User: The target is acyl-CoA hydrolase from Ferroplasma.

Target sequence: MGKRVSESDVTSEIIVLPGDTNMFGDLYGGRLVEWMDNIGSITAFKHSRKKVVTGSIDNLFFLSPIKLGYIVHLHSFVTYTTKSTMEIEIDVSSENVTTSKSNVTTRAFFTYVALDENGHATEIPEIIPENDIERKRFVDGEKRLELRLQALKSVKADLK

Starting minibinder sequence: SRFRLRHASSATFAALYEEARDAGDEDFIQELKEAVRESKYGRAFTGMTAEEILNFMVDYYRNN

Here is the predicted structure of the unmutated complex.
Amino acid sequence: MGKRVSESDVTSEIIVLPGDTNMFGDLYGGRLVEWMDNIGSITAFKHSRKKVVTGSIDNLFFLSPIKLGYIVHLHSFVTYTTKSTMEIEIDVSSENVTTSKSNVTTRAFFTYVALDENGHATEIPEIIPENDIERKRFVDGEKRLELRLQALKSVKADLK
Amino acid sequence: SRFRLRHASSATFAALYEEARDAGDEDFIQELKEAVRESKYGRAFTGMTAEEILNFMVDYYRNN
């Protein structure tokens, strides 16, 4: 039995604190990735109800800096599934609390693998897109998987 | 042939469906409809007919 995209999506808001920033008051990229991985793993768990591990992070571009005291908005949802993996899109925007102006910061695709008690890949529900936007994301995700597998094959060929 | 259309990519389904429609190959159109029903797209795109799924794929590759 499959699950709809809305059964596992997650939204989160985080205020950028001094410990999150460099000396210029810009949020560390690594801290943002950590936040993205946290919310993405929650979506992957909600979809699979299994232990999950991060398999890859793709298409991560930091389009604008995020400042101390801004609110970071994260939205995480499944785009495409295989038998044991979930591709999850994580959309990030930031908000200046004074002006309420928002800027799109990044969009990335995290792949999570569902594991059984023995640490082996295990079967998960299929994702069920319910509208044309989600169906487009499903086909986009299929294409990203094909490219990801080609890239991985190239990396393995270069090892030596 | 041992090629199994139900495992074809969305790009392959779109290309074959356009070609079959252009040729008026009704037998192959029905074969494509059955294959897409049995594919991951038929399982995932609930509430859509095989024809609707195939048209969605054609439109996707025309616009993207």

Every structure here is computed, and every effect on binding is a prediction rather than a measurement.

The first variant is T46V, at a binder loop residue that rests against the target's I128. What happens?

Expert: The mutation is predicted to be harmless, with no real gain, so the starting design remains the current lead. V46 touches I128 just as T46 does. Both side chains are small and branched, and the threonine hydroxyl appears to add little here.

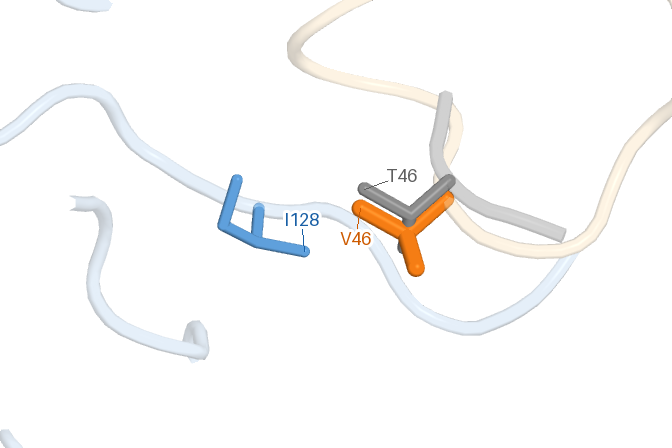
T46V is shown with target I128, with the old side chain gray, the new one orange and the target blue. In every panel, a dashed line is a polar contact in that particular model; the text follows the consensus of the predictions, so the two can differ.

User: What about R37L? R37 is in the binder's third helix and has no lasting contact with the target.

Expert: The modelled interaction stays about the same, and R37 is retained. L37 does not engage the target either, which probably explains the indifference. Nearby, binder K40 gives up a salt bridge with target E142 and settles against target Y80 and F138.

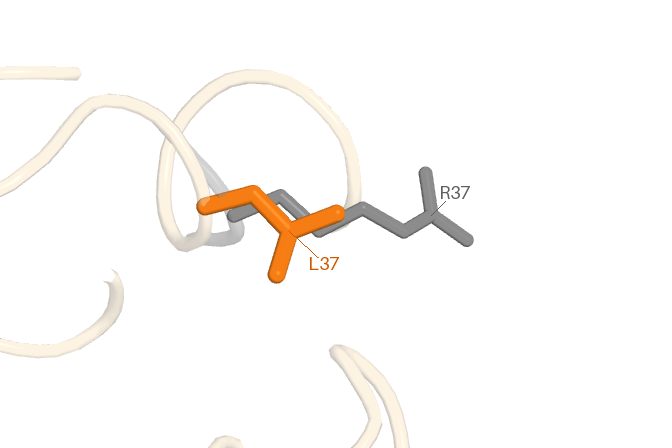
R37L is shown, with no target residue near enough to draw.

User: Y60, in the binder's fifth helix, lies against target K136, V139, D140 and K143 and hydrogen-bonds to D140. How does Y60R fare?

Expert: It is predicted to weaken binding greatly and is dropped. R60 forms a salt bridge with D140 and still touches K136 and V139, but it loses K143 and puts a positive charge near K136. Binder K40 also shifts away from target E142, and binder R43 stops resting against target E126. The new salt bridge apparently cannot make up for losing the ring and bringing like charges together.

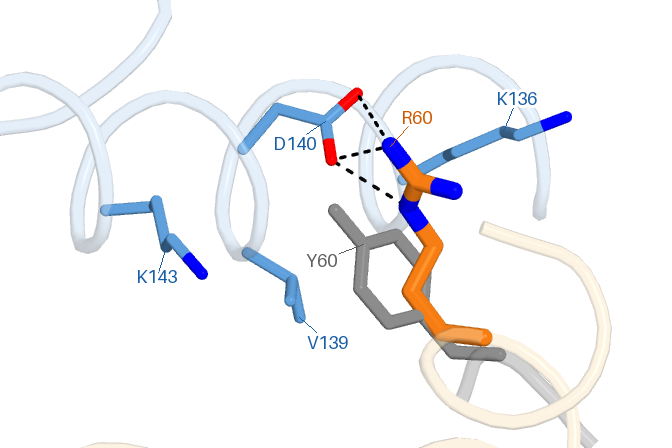
Y60R is shown with target K136, V139, D140 and K143.

User: And K33R, at a third-helix position that makes no regular contact with the target?

Expert: Predicted binding is essentially unchanged, so the current lead stands. R33 also stays clear of the target, and exchanging one long, positive side chain for another would be expected to matter little there.

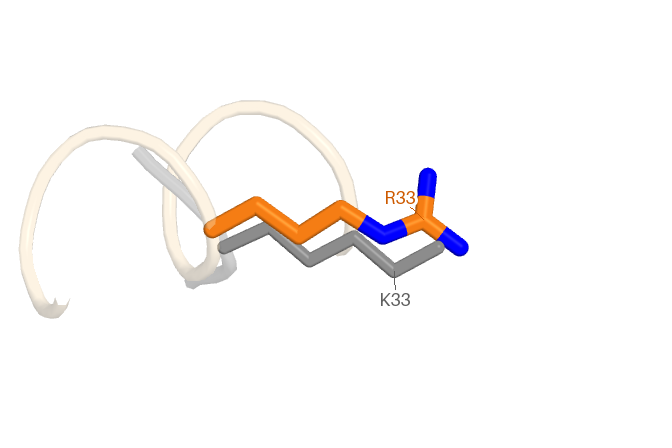
K33R is shown, with no target residue within drawing range.

User: In the current lead, K40 on the fourth helix hydrogen-bonds to target Y80 and forms a salt bridge with target E142. What does K40L do?

Expert: This mutation is predicted to be very harmful, and K40 stays. The variant cannot be placed reliably on the target, so its contacts are unknown. Leucine is shorter than lysine and has neither a charge nor a side-chain hydrogen-bond donor, which suggests that the site depends on a long reach and a polar tip.

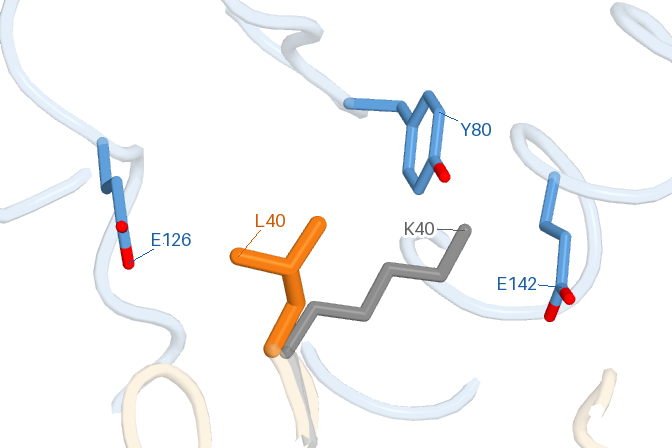
K40L is laid onto the earlier design's pose, with target Y80, E126 and E142.

User: What if that same lysine, with its links to Y80 and E142, is changed by K40R?

Expert: The swap is predicted to be neutral and is not carried forward. R40 hydrogen-bonds to Y80, leans against it and forms a hydrogen bond with the backbone of target T81. It makes no salt bridge with E142, so that pairing looks replaceable. What lysine and arginine share, and leucine lacks, is a long, positive side chain that can donate hydrogen bonds.

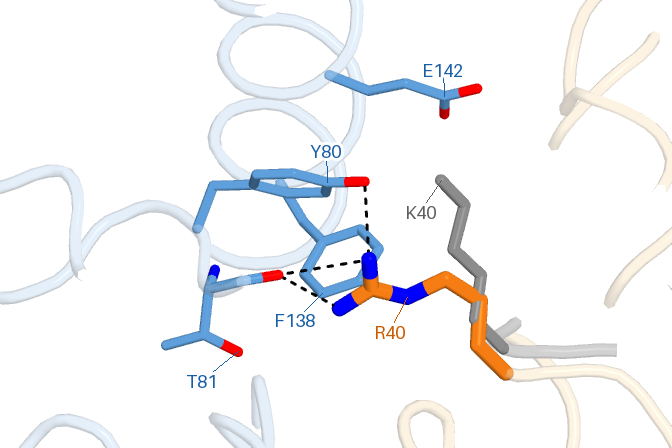
K40R is shown with target Y80, T81, F138 and E142.

User: F56, in the binder's fifth helix, sits against target D132 and R135. What is the result of F56L?

Expert: The modelled interaction gets much weaker, so F56 is kept. L56 still meets R135 but no longer reaches D132, and the salt bridge from binder K40 to target E142 disappears. A broad aromatic face can lie along the side chains of charged residues, and the smaller leucine probably covers too little of this helical surface.

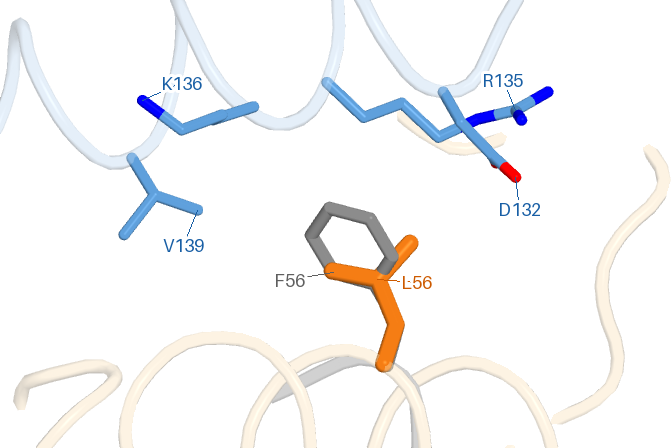
F56L is shown with target D132, R135, K136 and V139.

User: The next variant is F28Q. F28 belongs to the third helix and has no consistent contact with the target.

Expert: F28Q is predicted to strengthen binding, and this variant becomes the current lead. Q28 does not contact the target either. Binder K40 trades its salt bridge with target E142 for contact with Y80 and a hydrogen bond to the T81 backbone. Similar shifts accompany both neutral and harmful mutations, however, so the contacts do not explain the gain. An indirect effect on the binder's own fold is possible.

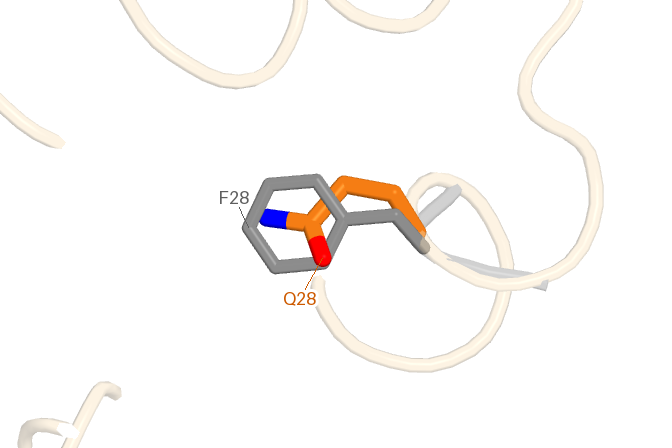
F28Q is shown, with no target residue close enough to include.

User: With Q28 in place, T46 still touches target I128. How does T46V do in this background?

Expert: Once again it is predicted to be harmless without helping, and T46 stays. V46 preserves the contact with I128, supporting the idea that shape matters more than the hydroxyl at this spot.

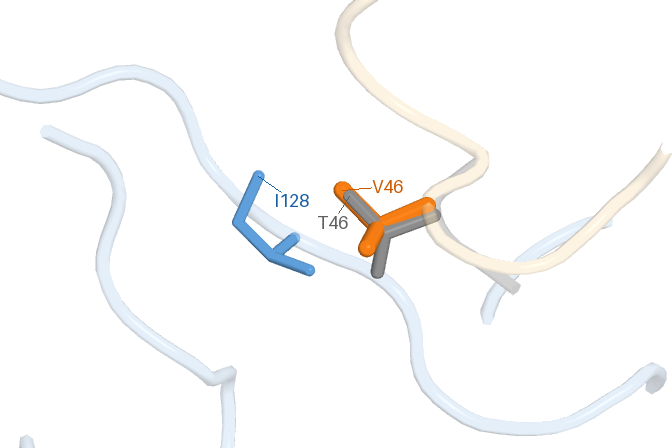
T46V is shown beside target I128.

User: Y41, in the fourth helix, presses against target F138 and E142 and hydrogen-bonds to E142. What comes of Y41F?

Expert: It is predicted to boost binding, so the current lead now carries both F28Q and Y41F. F41 keeps the contacts with F138 and E142 and gives up the hydrogen bond. The ring therefore seems to be the useful part. A hydroxyl must shed water to enter an interface, and its bond to E142 may not repay that cost, while a plain phenyl ring suits the neighboring F138.

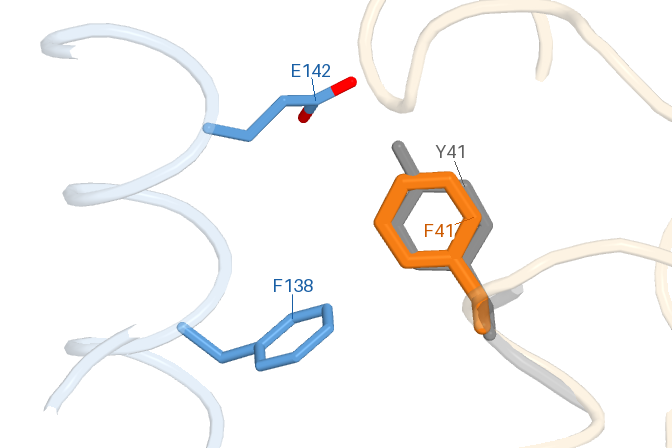
Y41F is shown with target F138 and E142.

User: In this lead, Y60 touches target K136, V139 and K143 and hydrogen-bonds to D140. What about Y60V?

Expert: Predicted binding weakens sharply, and the variant is set aside. V60 only grazes V139, and the other contacts of the tyrosine are gone. Binder F56 picks up a contact with K136, but valine seems far too short to span this stretch of target helix.

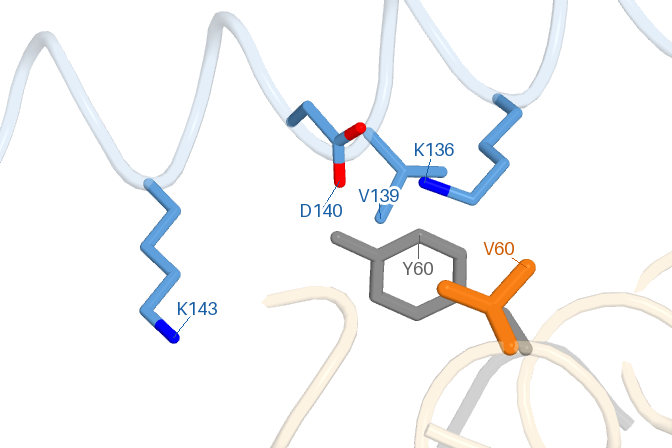
Y60V is shown with target K136, V139, D140 and K143.

User: Its neighbor in the binder, Y61, just brushes target V139, E142 and K143. How does Y61R turn out?

Expert: The mutation is predicted to diminish binding, though less than Y60V does, and Y61 is retained. R61 finds no stable partner on the target. The tyrosine's light contacts may add up to something useful, or its ring may support the binder's own structure; the contacts alone do not settle which.

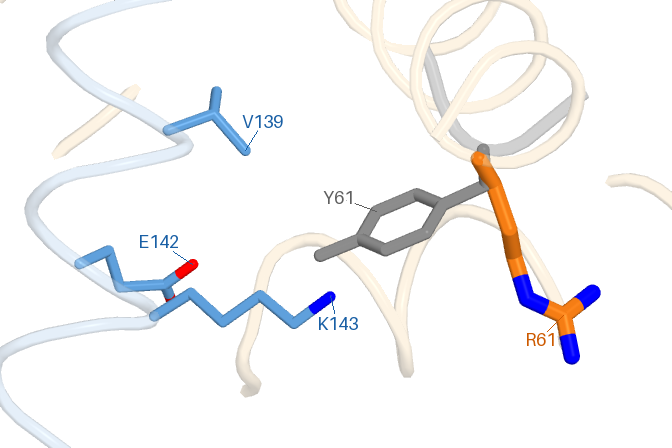
Y61R is shown with target V139, E142 and K143.

User: What does E38N do? E38 is a third-helix residue with no persistent contact with the target.

Expert: It makes no appreciable difference to predicted binding, and the current lead is unchanged. N38 also stays out of the interface, so the lost negative charge seems to have had no important partner on the target.

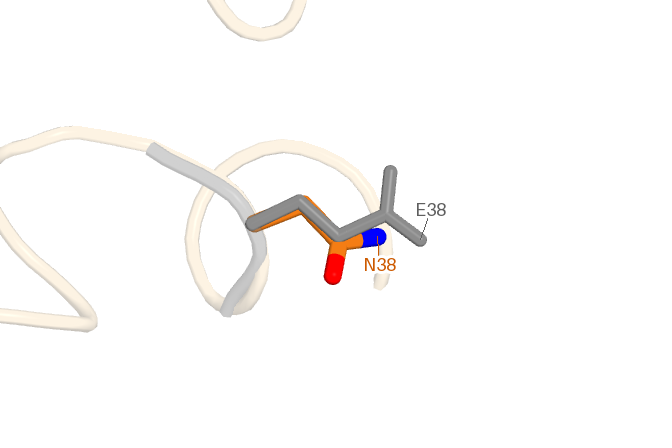
E38N is shown, with no target residue near enough to appear.

User: Now Y60R is made in the lead containing Q28 and F41, replacing the tyrosine that spans target K136, V139 and K143 and bonds to D140. What happens?

Expert: The modelled interaction again gets far weaker, so Y60 stays. R60 forms its salt bridge with D140, but otherwise touches only K136, whose charge it shares. Binder F56 gains contact with K136, while binder R43 no longer lies along target E126. Complementing one acidic residue seems a poor trade when lysines flank it.

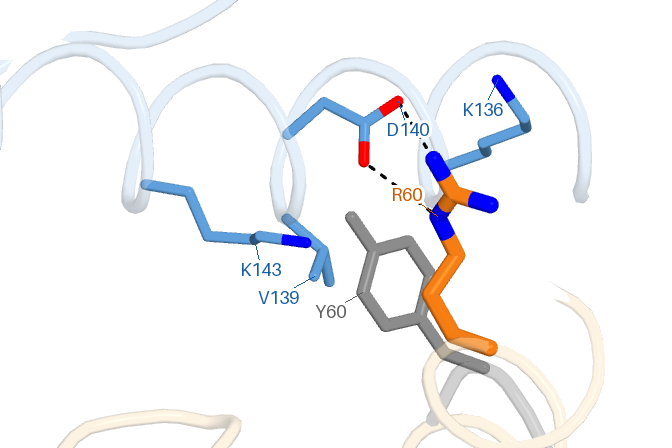
Y60R is shown among target K136, V139, D140 and K143.

User: And Y60I, which puts an uncharged, branched side chain in place of that ring and its hydrogen bond to D140?

Expert: That is predicted to be very harmful, and it is not adopted. I60 touches target K136 and V139 but neither reaches K143 nor bonds to D140. Elsewhere, binder K40 swaps its contacts with target T81 and F138 for a hydrogen bond to Y80, and binder R43 eases off target E126. Isoleucine brings no charge clash, so the missing reach and hydrogen bond are the likelier causes.

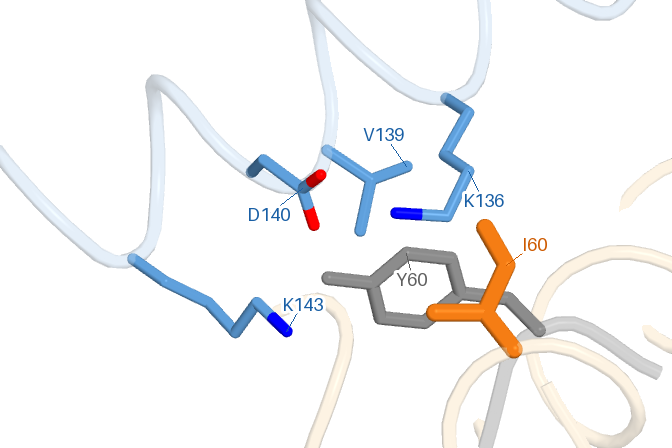
Y60I is shown with target K136, V139, D140 and K143.

User: F41 in the current lead lies against target F138 and E142. What is predicted for F41V?

Expert: A large loss of binding is predicted, so F41 remains. V41 makes only glancing contact with F138 and none with E142. Binder Y61 settles against target V139, and binder R43 loses close contact with target E126. Since tyrosine and phenylalanine both do much better than valine, the position appears to need the bulk of a ring as well as a nonpolar surface.

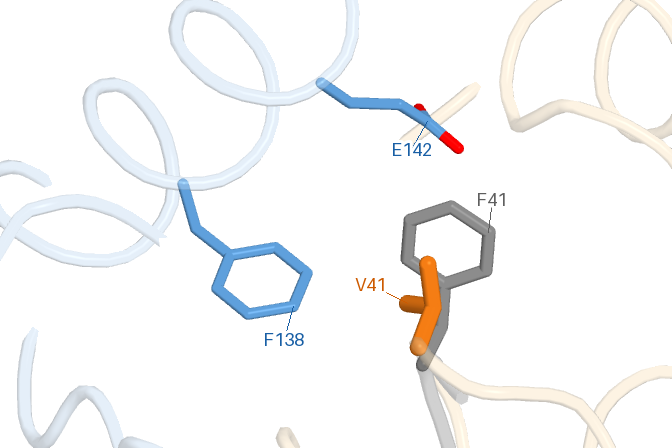
F41V is shown with target F138 and E142.

User: How about Y60K, again replacing the binder's tyrosine beside target K136, V139, D140 and K143?

Expert: Y60K is predicted to diminish binding severely and is discarded. K60 touches K136 and V139 and forms a salt bridge with D140, but its charge sits close to K143. Binder F56 and Y61 gain contacts with K136 and V139 respectively, while binder R43 slips from its resting place on target E126. As with arginine, a flexible positive chain seems a poor substitute for a flat ring between the target's lysines.

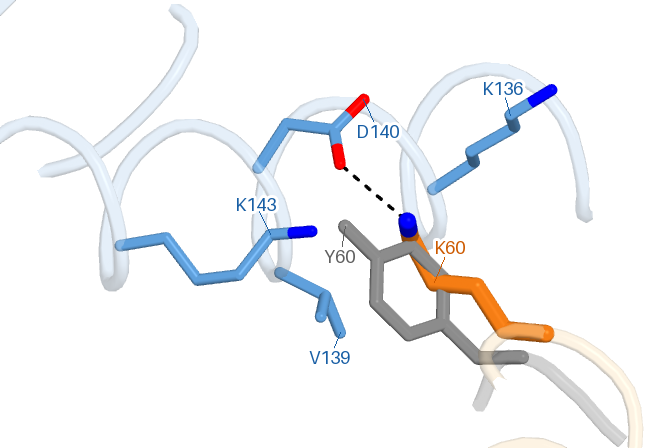
Y60K is shown with target K136, V139, D140 and K143.

User: A44, in the binder's fourth helix, tucks against target F138. What does A44W do?

Expert: The modelled interaction becomes much weaker, and A44 is kept. W44 leaves F138, instead touching target M1, G2, E126 and I128 and hydrogen-bonding to E126. Binder T46 gains a backbone hydrogen bond with target R135, but binder K40 loses its bond to the T81 backbone and F41 loses contact with E142. Tryptophan probably cannot fit where alanine sits, and its new contacts come at the cost of disturbing the surrounding interface.

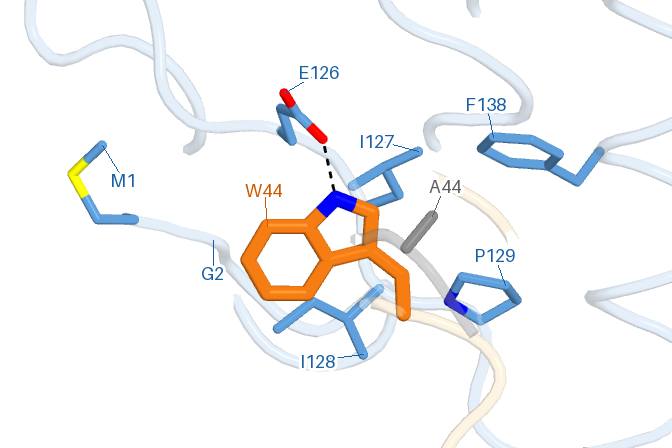
A44W is shown with target M1, G2, E126, I127, I128, P129 and F138.

User: What about Y60G, which removes the side chain that covers target K136, V139 and K143 and bonds to D140?

Expert: Binding is predicted to weaken greatly, and the current lead holds. G60 has no dependable contact with the target, and glycine may also loosen the binder's helix. The common thread among replacements here is the loss of tyrosine's ring and hydroxyl, though none separates the contributions of the two.

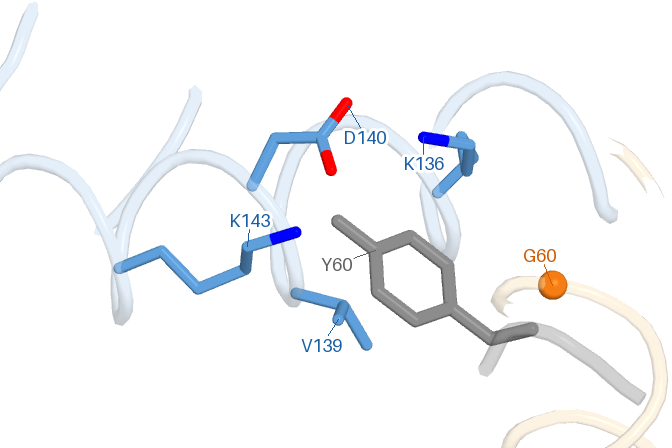
Y60G is shown with target K136, V139, D140 and K143.

User: Which design is best overall?

Expert: It is the variant carrying F28Q and Y41F. It is predicted to bind far more strongly than the starting design, and its interface is modelled with confidence.

Final sequence: SRFRLRHASSATFAALYEEARDAGDEDQIQELKEAVRESKFGRAFTGMTAEEILNFMVDYYRNN

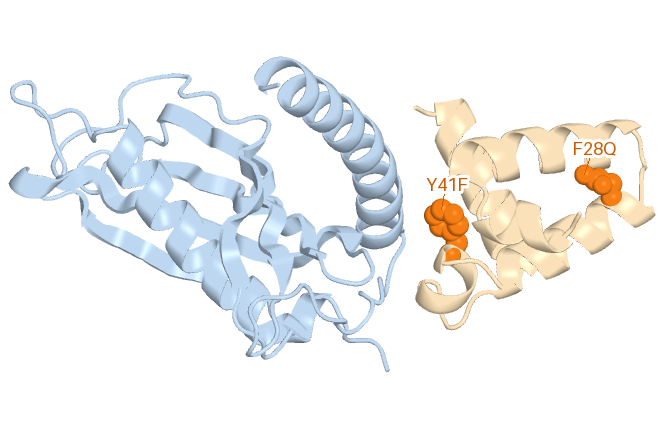
The whole final complex is shown with the target pale blue, the binder pale orange and the side chains that differ from the start as orange spheres.

User: What does this target want from a binder?

Expert: The predictions favor aromatic side chains laid along the target's helical surface from D132 to K143. Binder position 41 prefers phenylalanine against F138 and E142, position 56 prefers phenylalanine to leucine over D132 and R135, and position 60 prefers tyrosine, spanning K136, V139 and K143 while bonding to D140. Y61 is worth keeping despite its light contacts.

Binder position 40 favors lysine or arginine reaching toward target Y80 and T81. Position 44 favors alanine over tryptophan beside target F138, and position 46 accepts threonine or valine against target I128. Away from the interface, glutamine is favored at 28 for unclear reasons, while 33, 37 and 38 tolerate the changes tried.

Other binder residues contribute modelled contacts but are untested: S10 hydrogen-bonds to target E142, R43 forms a salt bridge with E126, F45 lies against P129, R135 and F138, and M48 meets R135.

The predictions argue against shrinking the interface rings, removing the charged tip at 40, crowding position 44, or placing a positive charge at 60 between the target's lysines, even when it gains a salt bridge.